Student: I have a nanobody and its target, the Ty3 transposon capsid-like protein domain-containing protein from Gossypium, the cotton genus. Which surface does the binder cover?
Target sequence: MYARGIREHFGTDSFIDPMTELVILKQHGSVDQFHDGFLSLLNLLNLPEQHALSIFISNLKTEIGQYLKLFKPQTLVEGYNLARQVKNIVLGQVKKGFTVGSASSSS
Starting nanobody sequence: QVQLAESGGGLVQPGGSLRLSCSASGGISRFLIMGWYRQAPGKQRELVASIVRTRGGTTNYADSVKGRFTISRDNVEKRVYLEMNNLKPEDTAVYYCNAERGASEYWGQGTQVTVSS

Computed backbone of the complex, before any changes:
């Protein structure tokens, strides 16, 4: 079952353990791109959601992942939605820092 | 030593269509995620579209191109395509093929798309 599914998804020239690929997959672009890749690998596995969620958080871009560790989402859906929201919060804080706080409000 | 090669760029009038193509040395099957980014002069490089390797694989599009652009992956031709329809002047940019495998990311040299009014 696993061998057949792996061959169909990765082709004959690819010999990659889906669990290994899941663990090493990192966010390079958007949270949405990472999530899409993550789910495609997770669907080939029988991994408890709690462990999958830990890997998901750990392999996000550091800035986003650190916020998610504070909020402690309980499901992959919650983790994904929080990661998208955290990106927007970080972008908003950067804009405020450049506009309001960079020179004038420092204590 | 992965090499990505883009083709299909060019000059087109508004409302026109183009089809971009990307190939990789050694084929594309090893890349979990492939996609297209673009960069206009003076702007940051932005995602246009991405596609996951697996059958039924999820596509992702920038809001600005949804409904006009279609990404596809052809295992027989070993290529990823971007079909661009109803092109607008704001689509003018250098378009880059991107591929991801685990912790590694690869880029092509880019192909120019110009939509002249």
């Amino acid at each position: 079952m696993y061998a057949r599914g792996i061959r169909e998804h990765f082709g004959t020239d690819s010999f990659i353990d889906p669990m290994t690929e899941l663990v090493i997959l990192k966010q390079h672009g958007s949270v949405d791109q990472f999530h899409d890749g993550f789910l495609s690998l997770l669907n080939l596995l029988n991994l408890p959601e709690q462990h999958a969620l830990s890997i998901f958080i750990s392999n996000l871009k550091t800035e986003i992942g650190q916020y998610l560790k504070l909020f402690k989402p309980q499901t992959l859906v919650e983790g994904y939605n929080l990661a998208r929201q955290v990106k927007n919060i970080v972008l908003g804080q950067v804009k405020k820092g450049f506009t309001v706080g960079s020179a004038s409000s420092s204590s | 030593q992965v090499q990505l090669a883009e083709s299909g760029g060019g000059l087109v009038q508004p409302g026109g269509s183009l089809r971009l193509s990307c190939s990789a040395s050694g084929g594309i099957s090893r890349f979990l995620i492939m996609g297209w980014y673009r960069q206009a002069p003076g702007k940051q490089r932005e995602l246009v579209a991405s596609i996951v390797r697996t059958r039924g694989g999820t596509t992702n599009y920038a809001d600005s191109v949804k409904g006009r652009f279609t990404i596809s992956r052809d295992n027989v031709e070993k290529r990823v395509y971007l079909e661009m329809n109803n092109l607008k002047p704001e689509d003018t940019a250098v378009y880059y093929c991107n591929a991801e495998r685990g912790a590694s990311e690869y880029w092509g040299q880019g192909t120019q798309v110009t939509v002249s009014s």

Tutor: It covers a patch of helices and the loops beside them. In the starting model, the binder's CDR1 sends L32 against the target's L25, G37 and L41, while S29 hydrogen-bonds to D13. CDR2 lies along the target helix carrying Q33 and D36: S50 touches Q33, and V52 and T58 touch D36. R53 reaches F10 and forms a salt bridge with E21. In CDR3, E100, G102 and E105 gather around H28. So the patch mixes a greasy pocket, an acidic stretch and a histidine. All the structures here, and all the effects on binding, come from a prediction model; no laboratory test stands behind them.

Student: The first variant makes two swaps: L32I in CDR1 and S50Y in CDR2. Do they favour or disfavour complex formation?

Tutor: Favoured, by prediction, and plainly so; both swaps enter the template. I32 still rests on the target's G37 and L41, but trades L25 for F15. S50 only touches Q33, whereas Y50 covers Q33 and D36 and hydrogen-bonds to D36. Tyrosine's larger, aromatic side chain with a hydroxyl probably suits this polar stretch. The binder also shifts in its pose and R53 loses its salt bridge with E21, so the gain can't be assigned to either swap.

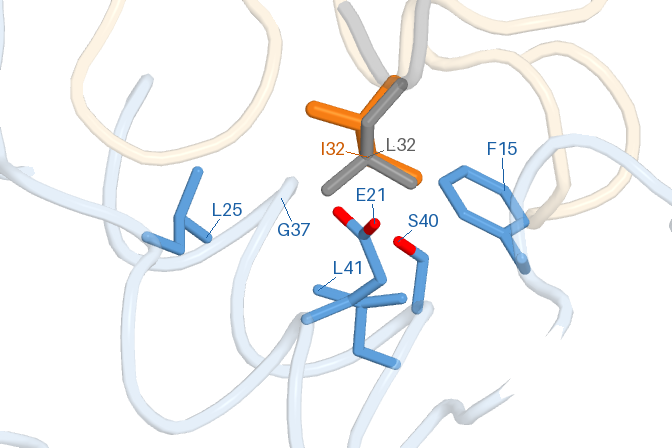
Close-up of L32I, with the old side chain gray, the new one orange, and the target's F15, E21, L25, G37, S40 and L41 in blue. Throughout, dashed lines are the polar contacts of just the one model drawn; some don't hold up in repeat predictions, and the text doesn't count them.

Student: Next come S29N in CDR1, with Y50R and R55Y in CDR2. Does this trio improve complementarity at the interface?

Tutor: No, predicted binding worsens by a large margin, and the template stays. Beforehand, S29 only grazes the target's D13, Y50 packs on Q33 and D36 with a hydrogen bond to D36, and R55 makes no steady contact. Afterwards the model can't place the binder reliably, so there are no new contacts to read. An arginine near D36 looks sensible on charge alone, so charge doesn't explain the loss, and three swaps at once leave the culprit open.

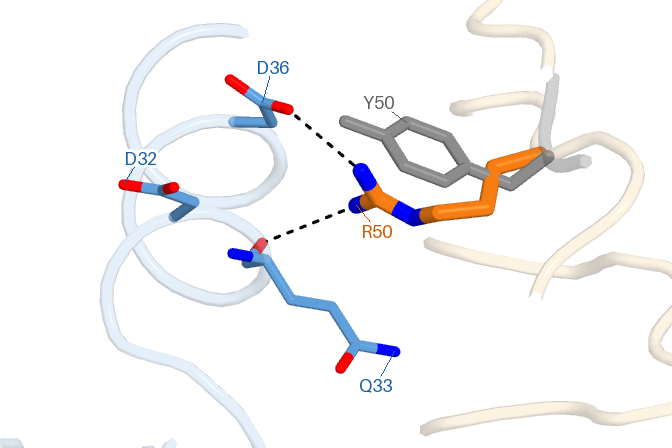
Close-up of Y50R, with the target's D32, Q33 and D36 drawn.

Student: True or false: a variant with R53K, R55H and T58I, all in CDR2, would outperform the template?

Tutor: False; the two are predicted to tie, and the template is kept. K53 rests on the target's F15 just as R53 does. H55 picks up a contact with F10 where R55 has none, and I58 sits more firmly on D36 than T58. Lysine keeps arginine's positive charge, which may be why position 53 tolerates the change. The extra contacts bring no predicted gain, though a benefit from one swap could be hiding a cost from another.

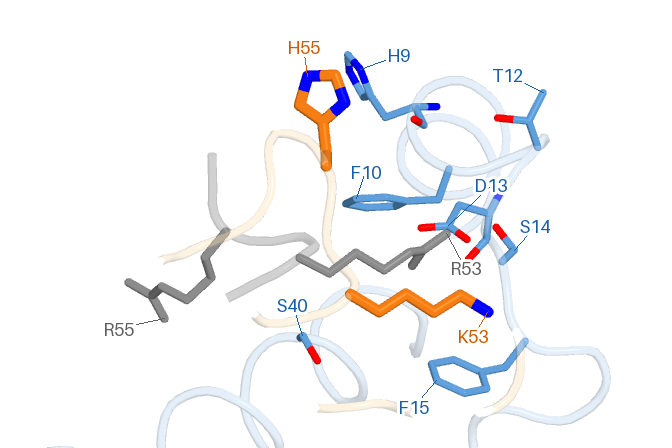
Close-up of R53K and R55H, with the target's H9, F10, T12, D13, S14, F15 and S40 drawn.

Student: Now CDR3: R101K, G102S and E105Y together. Is the interaction likely to be reinforced?

Tutor: No, it is likely undermined, with a large predicted loss, so none of the three is kept. In the template, R101 forms a salt bridge with the target's E21, and G102 uses its backbone to hydrogen-bond with K26 and H28. K101 has no steady contact. S102 keeps the H28 bond and touches I24, but loses the one to K26. Y105 still packs on H28, as E105 does. The missing salt bridge and backbone bond probably contribute, though the variant can't separate them.

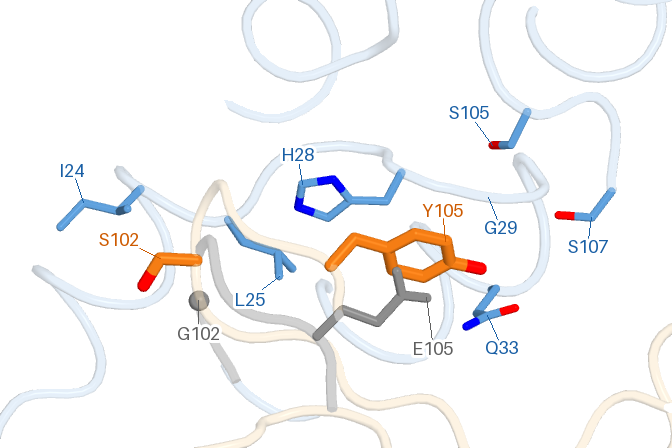
Close-up of G102S and E105Y, with the target's I24, L25, H28, G29, Q33, S105 and S107 drawn.

Student: What if E105 is left alone, and the variant carries R101K with G102I? Does it hold on more tightly?

Tutor: Seemingly not; its predicted grip loosens greatly, and the template stands. The same starting contacts are at stake: R101's salt bridge with the target's E21, and G102's backbone bonds with K26 and H28. This time the model finds no pose it trusts. Isoleucine is far bulkier than glycine, so crowding at 102 is a fair inference, but R101K is present here too and may share the blame.

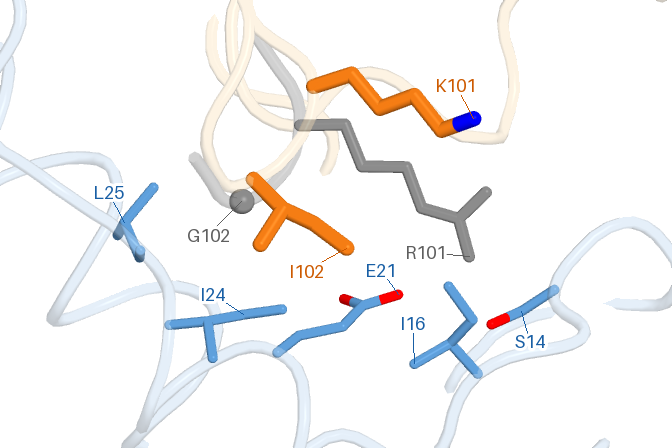
Close-up of G102I and R101K, with the target's S14, I16, E21, I24 and L25 drawn.

Student: The next variant has R30K in CDR1, plus V52T and G56S in CDR2. Favoured or disfavoured?

Tutor: Favoured, with a plain predicted gain, and all three swaps join the template. Directly, little changes: T52 packs on the target's D36 as V52 does, K30 loses a faint touch on F15, and position 56 has no steady contact before or after. Elsewhere, S29 gains a hydrogen bond to S14, Y50 gains one to the backbone of D32, and R53 moves from F15 to I16. Threonine is more polar than valine, which may suit the spot beside D36, but no variant isolates that swap.

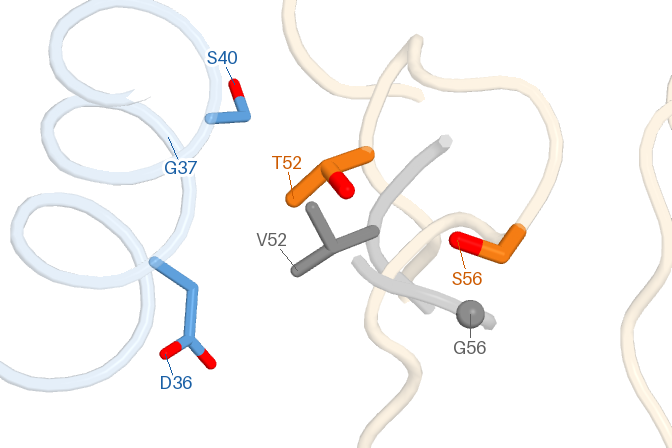
Close-up of V52T and G56S, with the target's D36, G37 and S40 drawn.

Student: Then R55E in CDR2 with E100R in CDR3, which flips the charge at both places. Does that improve complementarity?

Tutor: No, predicted binding is much worse, and the template is unchanged. R55 has no steady contact to lose, but E100 packs on the target's H28 and hydrogen-bonds to Q33. With both charges reversed, the model offers no dependable placement. Losing E100's contacts is a plausible cause, yet R55E comes along with it, so this remains a suspicion.

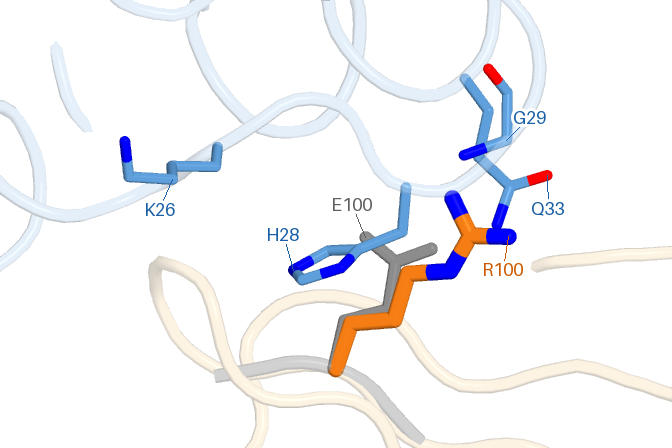
Close-up of E100R, the variant laid onto the earlier design's pose, with the target's K26, H28, G29 and Q33 drawn.

Student: True or false: T52I, a single CDR2 swap, would outperform the template?

Tutor: False; the prediction is a tie, so T52 stays. I52 packs on the target's D36, as T52 does, and adds G37. Meanwhile I32 lets go of L25 and T58 lets go of D36. Isoleucine is greasier than threonine but also branched and only a little larger, so the position seems to accept it. The contacts gained and lost may roughly cancel.

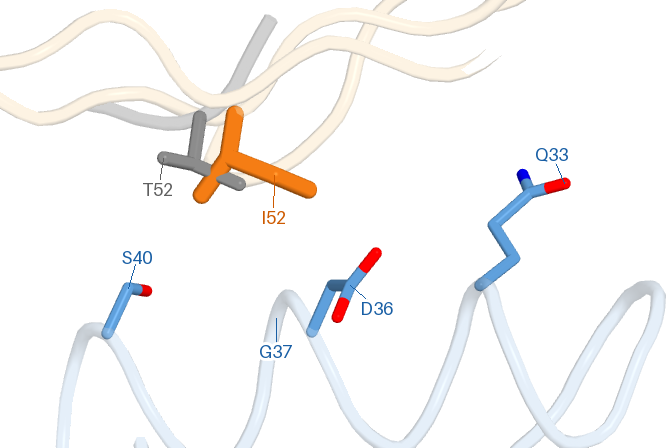
Close-up of T52I, with the target's Q33, D36, G37 and S40 drawn.

Student: Next, Y50F in CDR2 and A103I in CDR3. Is binding likely reinforced?

Tutor: No, likely undermined, and the predicted drop is large; the template holds. Y50 packs on the target's Q33 and D36, and hydrogen-bonds to D36 and to the backbone of D32. A103 shares a backbone hydrogen bond with I24 and rests on K26. The variant gets no trustworthy pose. Phenylalanine keeps the ring but has no hydroxyl, so it can't make those side-chain hydrogen bonds. That probably hurts, though A103I could be hurting as well.

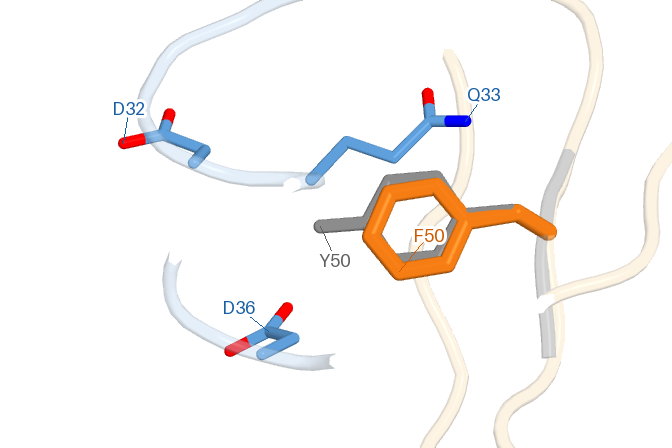
Close-up of Y50F, the variant laid onto the earlier design's pose, with the target's D32, Q33 and D36 drawn.

Student: How about I32R in CDR1 with R53Y in CDR2? Does that variant grip more tightly?

Tutor: Seemingly not; the grip is predicted to weaken severely, and neither swap is kept. I32 sits against the target's L25, G37 and L41, while R53 packs on I16. Again the model can't settle on a binding pose. Putting a charged arginine where a greasy side chain meets two leucines is the likelier problem, by inference, but R53Y isn't tested apart from it.

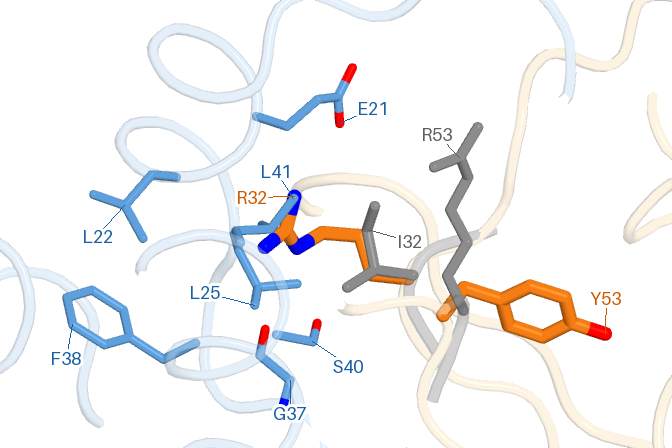
Close-up of I32R and R53Y, the variant laid onto the earlier design's pose, with the target's E21, L22, L25, G37, F38, S40 and L41 drawn.

Student: Back to position 52, with T52H on its own. Favoured or disfavoured?

Tutor: Strongly disfavoured, by prediction, and T52 remains. T52 packs on the target's D36; with H52 there is no pose firm enough to interpret. As this is a single swap, the predicted loss belongs to it. Histidine's ring is bulkier than the valine, threonine or isoleucine seen here before, so lack of room is a reasonable guess.

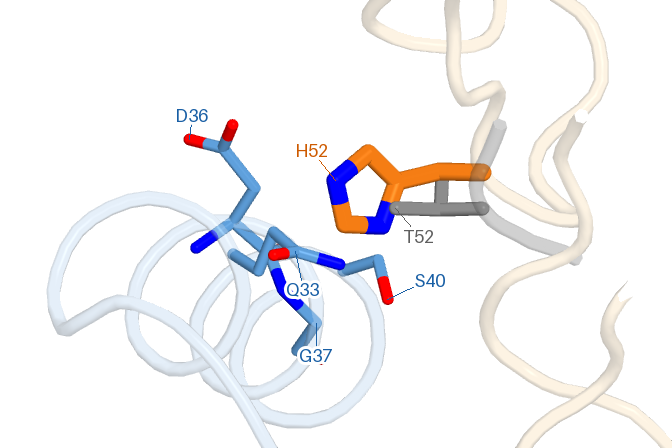
Close-up of T52H, with the target's Q33, D36, G37 and S40 drawn.

Student: And Y50I, also alone. Does it improve complementarity?

Tutor: No, predicted binding worsens greatly, so Y50 stays. The tyrosine packs on the target's Q33 and D36, and hydrogen-bonds to D36 and the backbone of D32. Isoleucine has neither ring nor hydroxyl, so it can't replace those hydrogen bonds, and the model loses its confident pose. With nothing else changed, this is the clearest sign that the template depends on Y50.

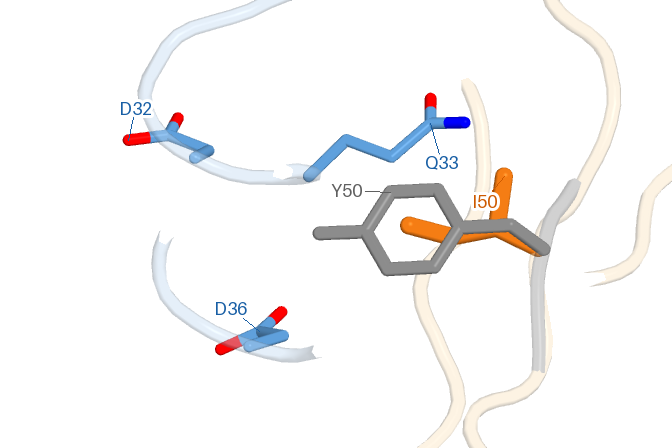
Close-up of Y50I, the variant laid onto the earlier design's pose, with the target's D32, Q33 and D36 drawn.

Student: True or false: E100Q, a lone CDR3 swap, would outperform the template?

Tutor: True, by a plain predicted margin, and Q100 enters the template. Its contacts look just like those of E100: it packs on the target's H28 and hydrogen-bonds to Q33. The contacts therefore don't explain the gain. What changes is the charge, since glutamine is neutral and nearly the same size, so the model seems to prefer a polar side chain without the negative charge.

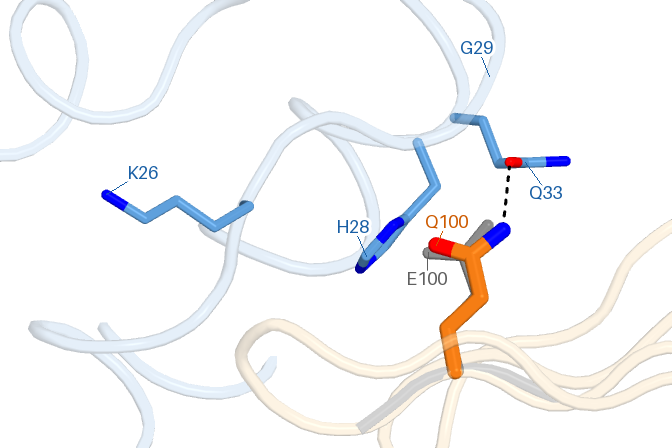
Close-up of E100Q, with the target's K26, H28, G29 and Q33 drawn.

Student: Now I32L in CDR1, Y50F in CDR2 and S104N in CDR3. Is the interaction likely reinforced?

Tutor: No, likely undermined, with a large predicted loss; the template stays. L32 packs on the target's L25, G37 and L41, exactly as I32 does, and position 104 merely grazes H28 either way. F50 still packs on Q33 and D36 but loses its hydrogen bonds to D36 and the D32 backbone. That makes the missing hydroxyl the leading suspect, though the pose also shifts and the swaps aren't separated.

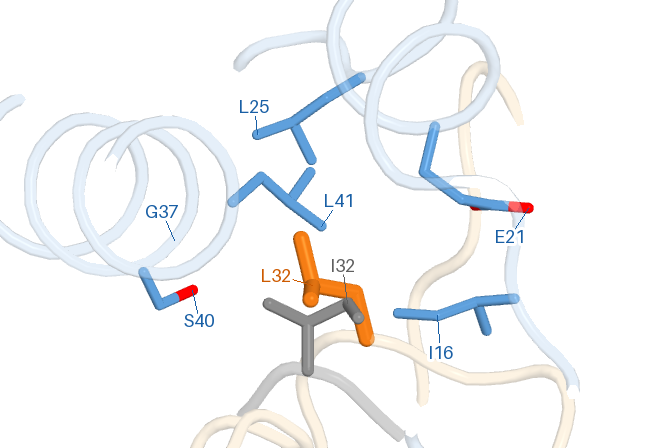
Close-up of I32L, with the target's I16, E21, L25, G37, S40 and L41 drawn.

Student: S29R in CDR1, by itself: does it hold on more tightly?

Tutor: Seemingly not; its predicted grip stays similar, and S29 is kept. S29 hydrogen-bonds to the target's S14. R29 gives that up and packs on F15 instead, while R53 gains a salt bridge with D13. One set of contacts seems to make up for the other, so this edge of the patch looks forgiving.

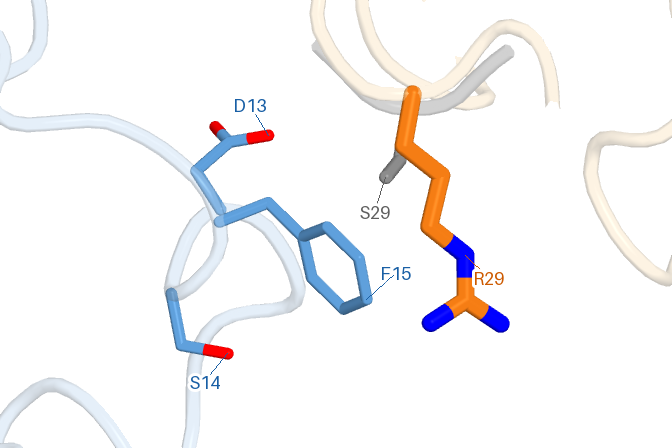
Close-up of S29R, with the target's D13, S14 and F15 drawn.

Student: Next are I32W in CDR1, R53V in CDR2 and E105R in CDR3. Favoured or disfavoured?

Tutor: Disfavoured, and heavily, in the prediction; none is carried forward. The binder lands in a different pose. W32 leaves the target's L25, G37 and L41 for L39, L42, E49, A52 and L76. V53 has no steady contact, whereas R53 packs on I16 and hydrogen-bonds to the backbone of F10 and S14. R105 swaps H28 for N43, L45 and N46. Tryptophan may be too large for the original pocket, but with everything moving at once, that is only a possibility.

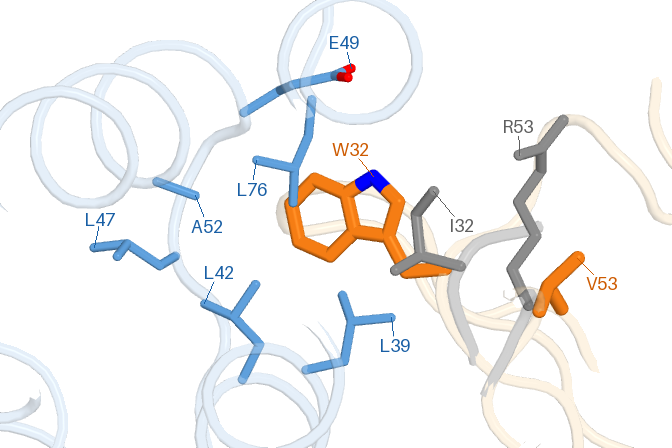
Close-up of I32W and R53V, the old binder laid onto the new pose, with the target's L39, L42, L47, E49, A52 and L76 drawn.

Student: Last, T52N in CDR2 with A103P in CDR3. Does this pair improve complementarity?

Tutor: No, predicted binding is far worse, and the template stands. N52 hardly meets the target's D36, where T52 packs properly. P103 touches I24 but loses the backbone hydrogen bonding that A103 has there, which fits proline's reduced capacity for such bonds. Y50's bond to the D32 backbone goes too. Either swap could be responsible.

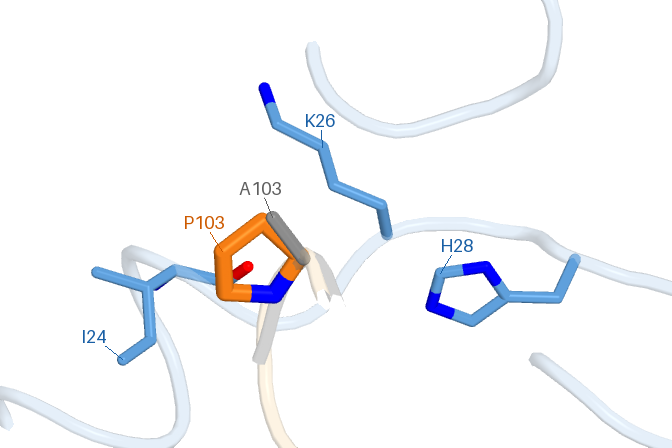
Close-up of A103P, with the target's I24, K26 and H28 drawn.

Student: So which design finishes best?

Tutor: The template after E100Q. It carries R30K, L32I, S50Y, V52T, G56S and E100Q, and is predicted to bind far better than the start.
Final nanobody sequence: QVQLAESGGGLVQPGGSLRLSCSASGGISKFIIMGWYRQAPGKQRELVAYITRTRSGTTNYADSVKGRFTISRDNVEKRVYLEMNNLKPEDTAVYYCNAQRGASEYWGQGTQVTVSS

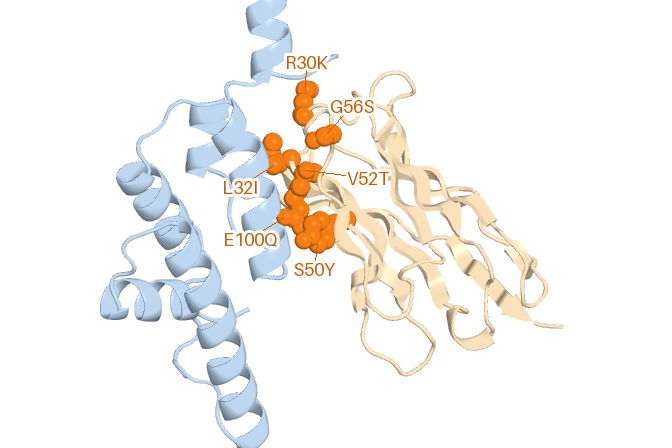
The whole final complex, target pale blue and binder pale orange, with the side chains that differ from the start as orange spheres.

Student: What does this target want from a binder, then?

Tutor: The predictions favor a tyrosine at 50, packed on the target's Q33 and D36 and hydrogen-bonding through its side chain. Y50I alone is very costly, and both variants with phenylalanine there also fall, though in company. At 52, beside D36, they favor a compact branched side chain: threonine and isoleucine tie, while histidine fails by itself. At 100, near H28 and Q33, neutral glutamine beats glutamate.

Other lessons are less certain, because the swaps came together. Position 32 faces L25, G37 and L41, so a mid-sized greasy residue looks right, and arginine or tryptophan looks risky. In CDR3, it seems wise to keep R101 for its salt bridge with E21, G102 for its small size and backbone bonds, and A103 for its backbone bond with I24. At 53, arginine or lysine seems safer than tyrosine or valine. Position 29 has more freedom, since serine and arginine tie there. Above all, a new contact is no promise of better predicted binding, and an unchanged set of contacts can hide a real difference in the prediction.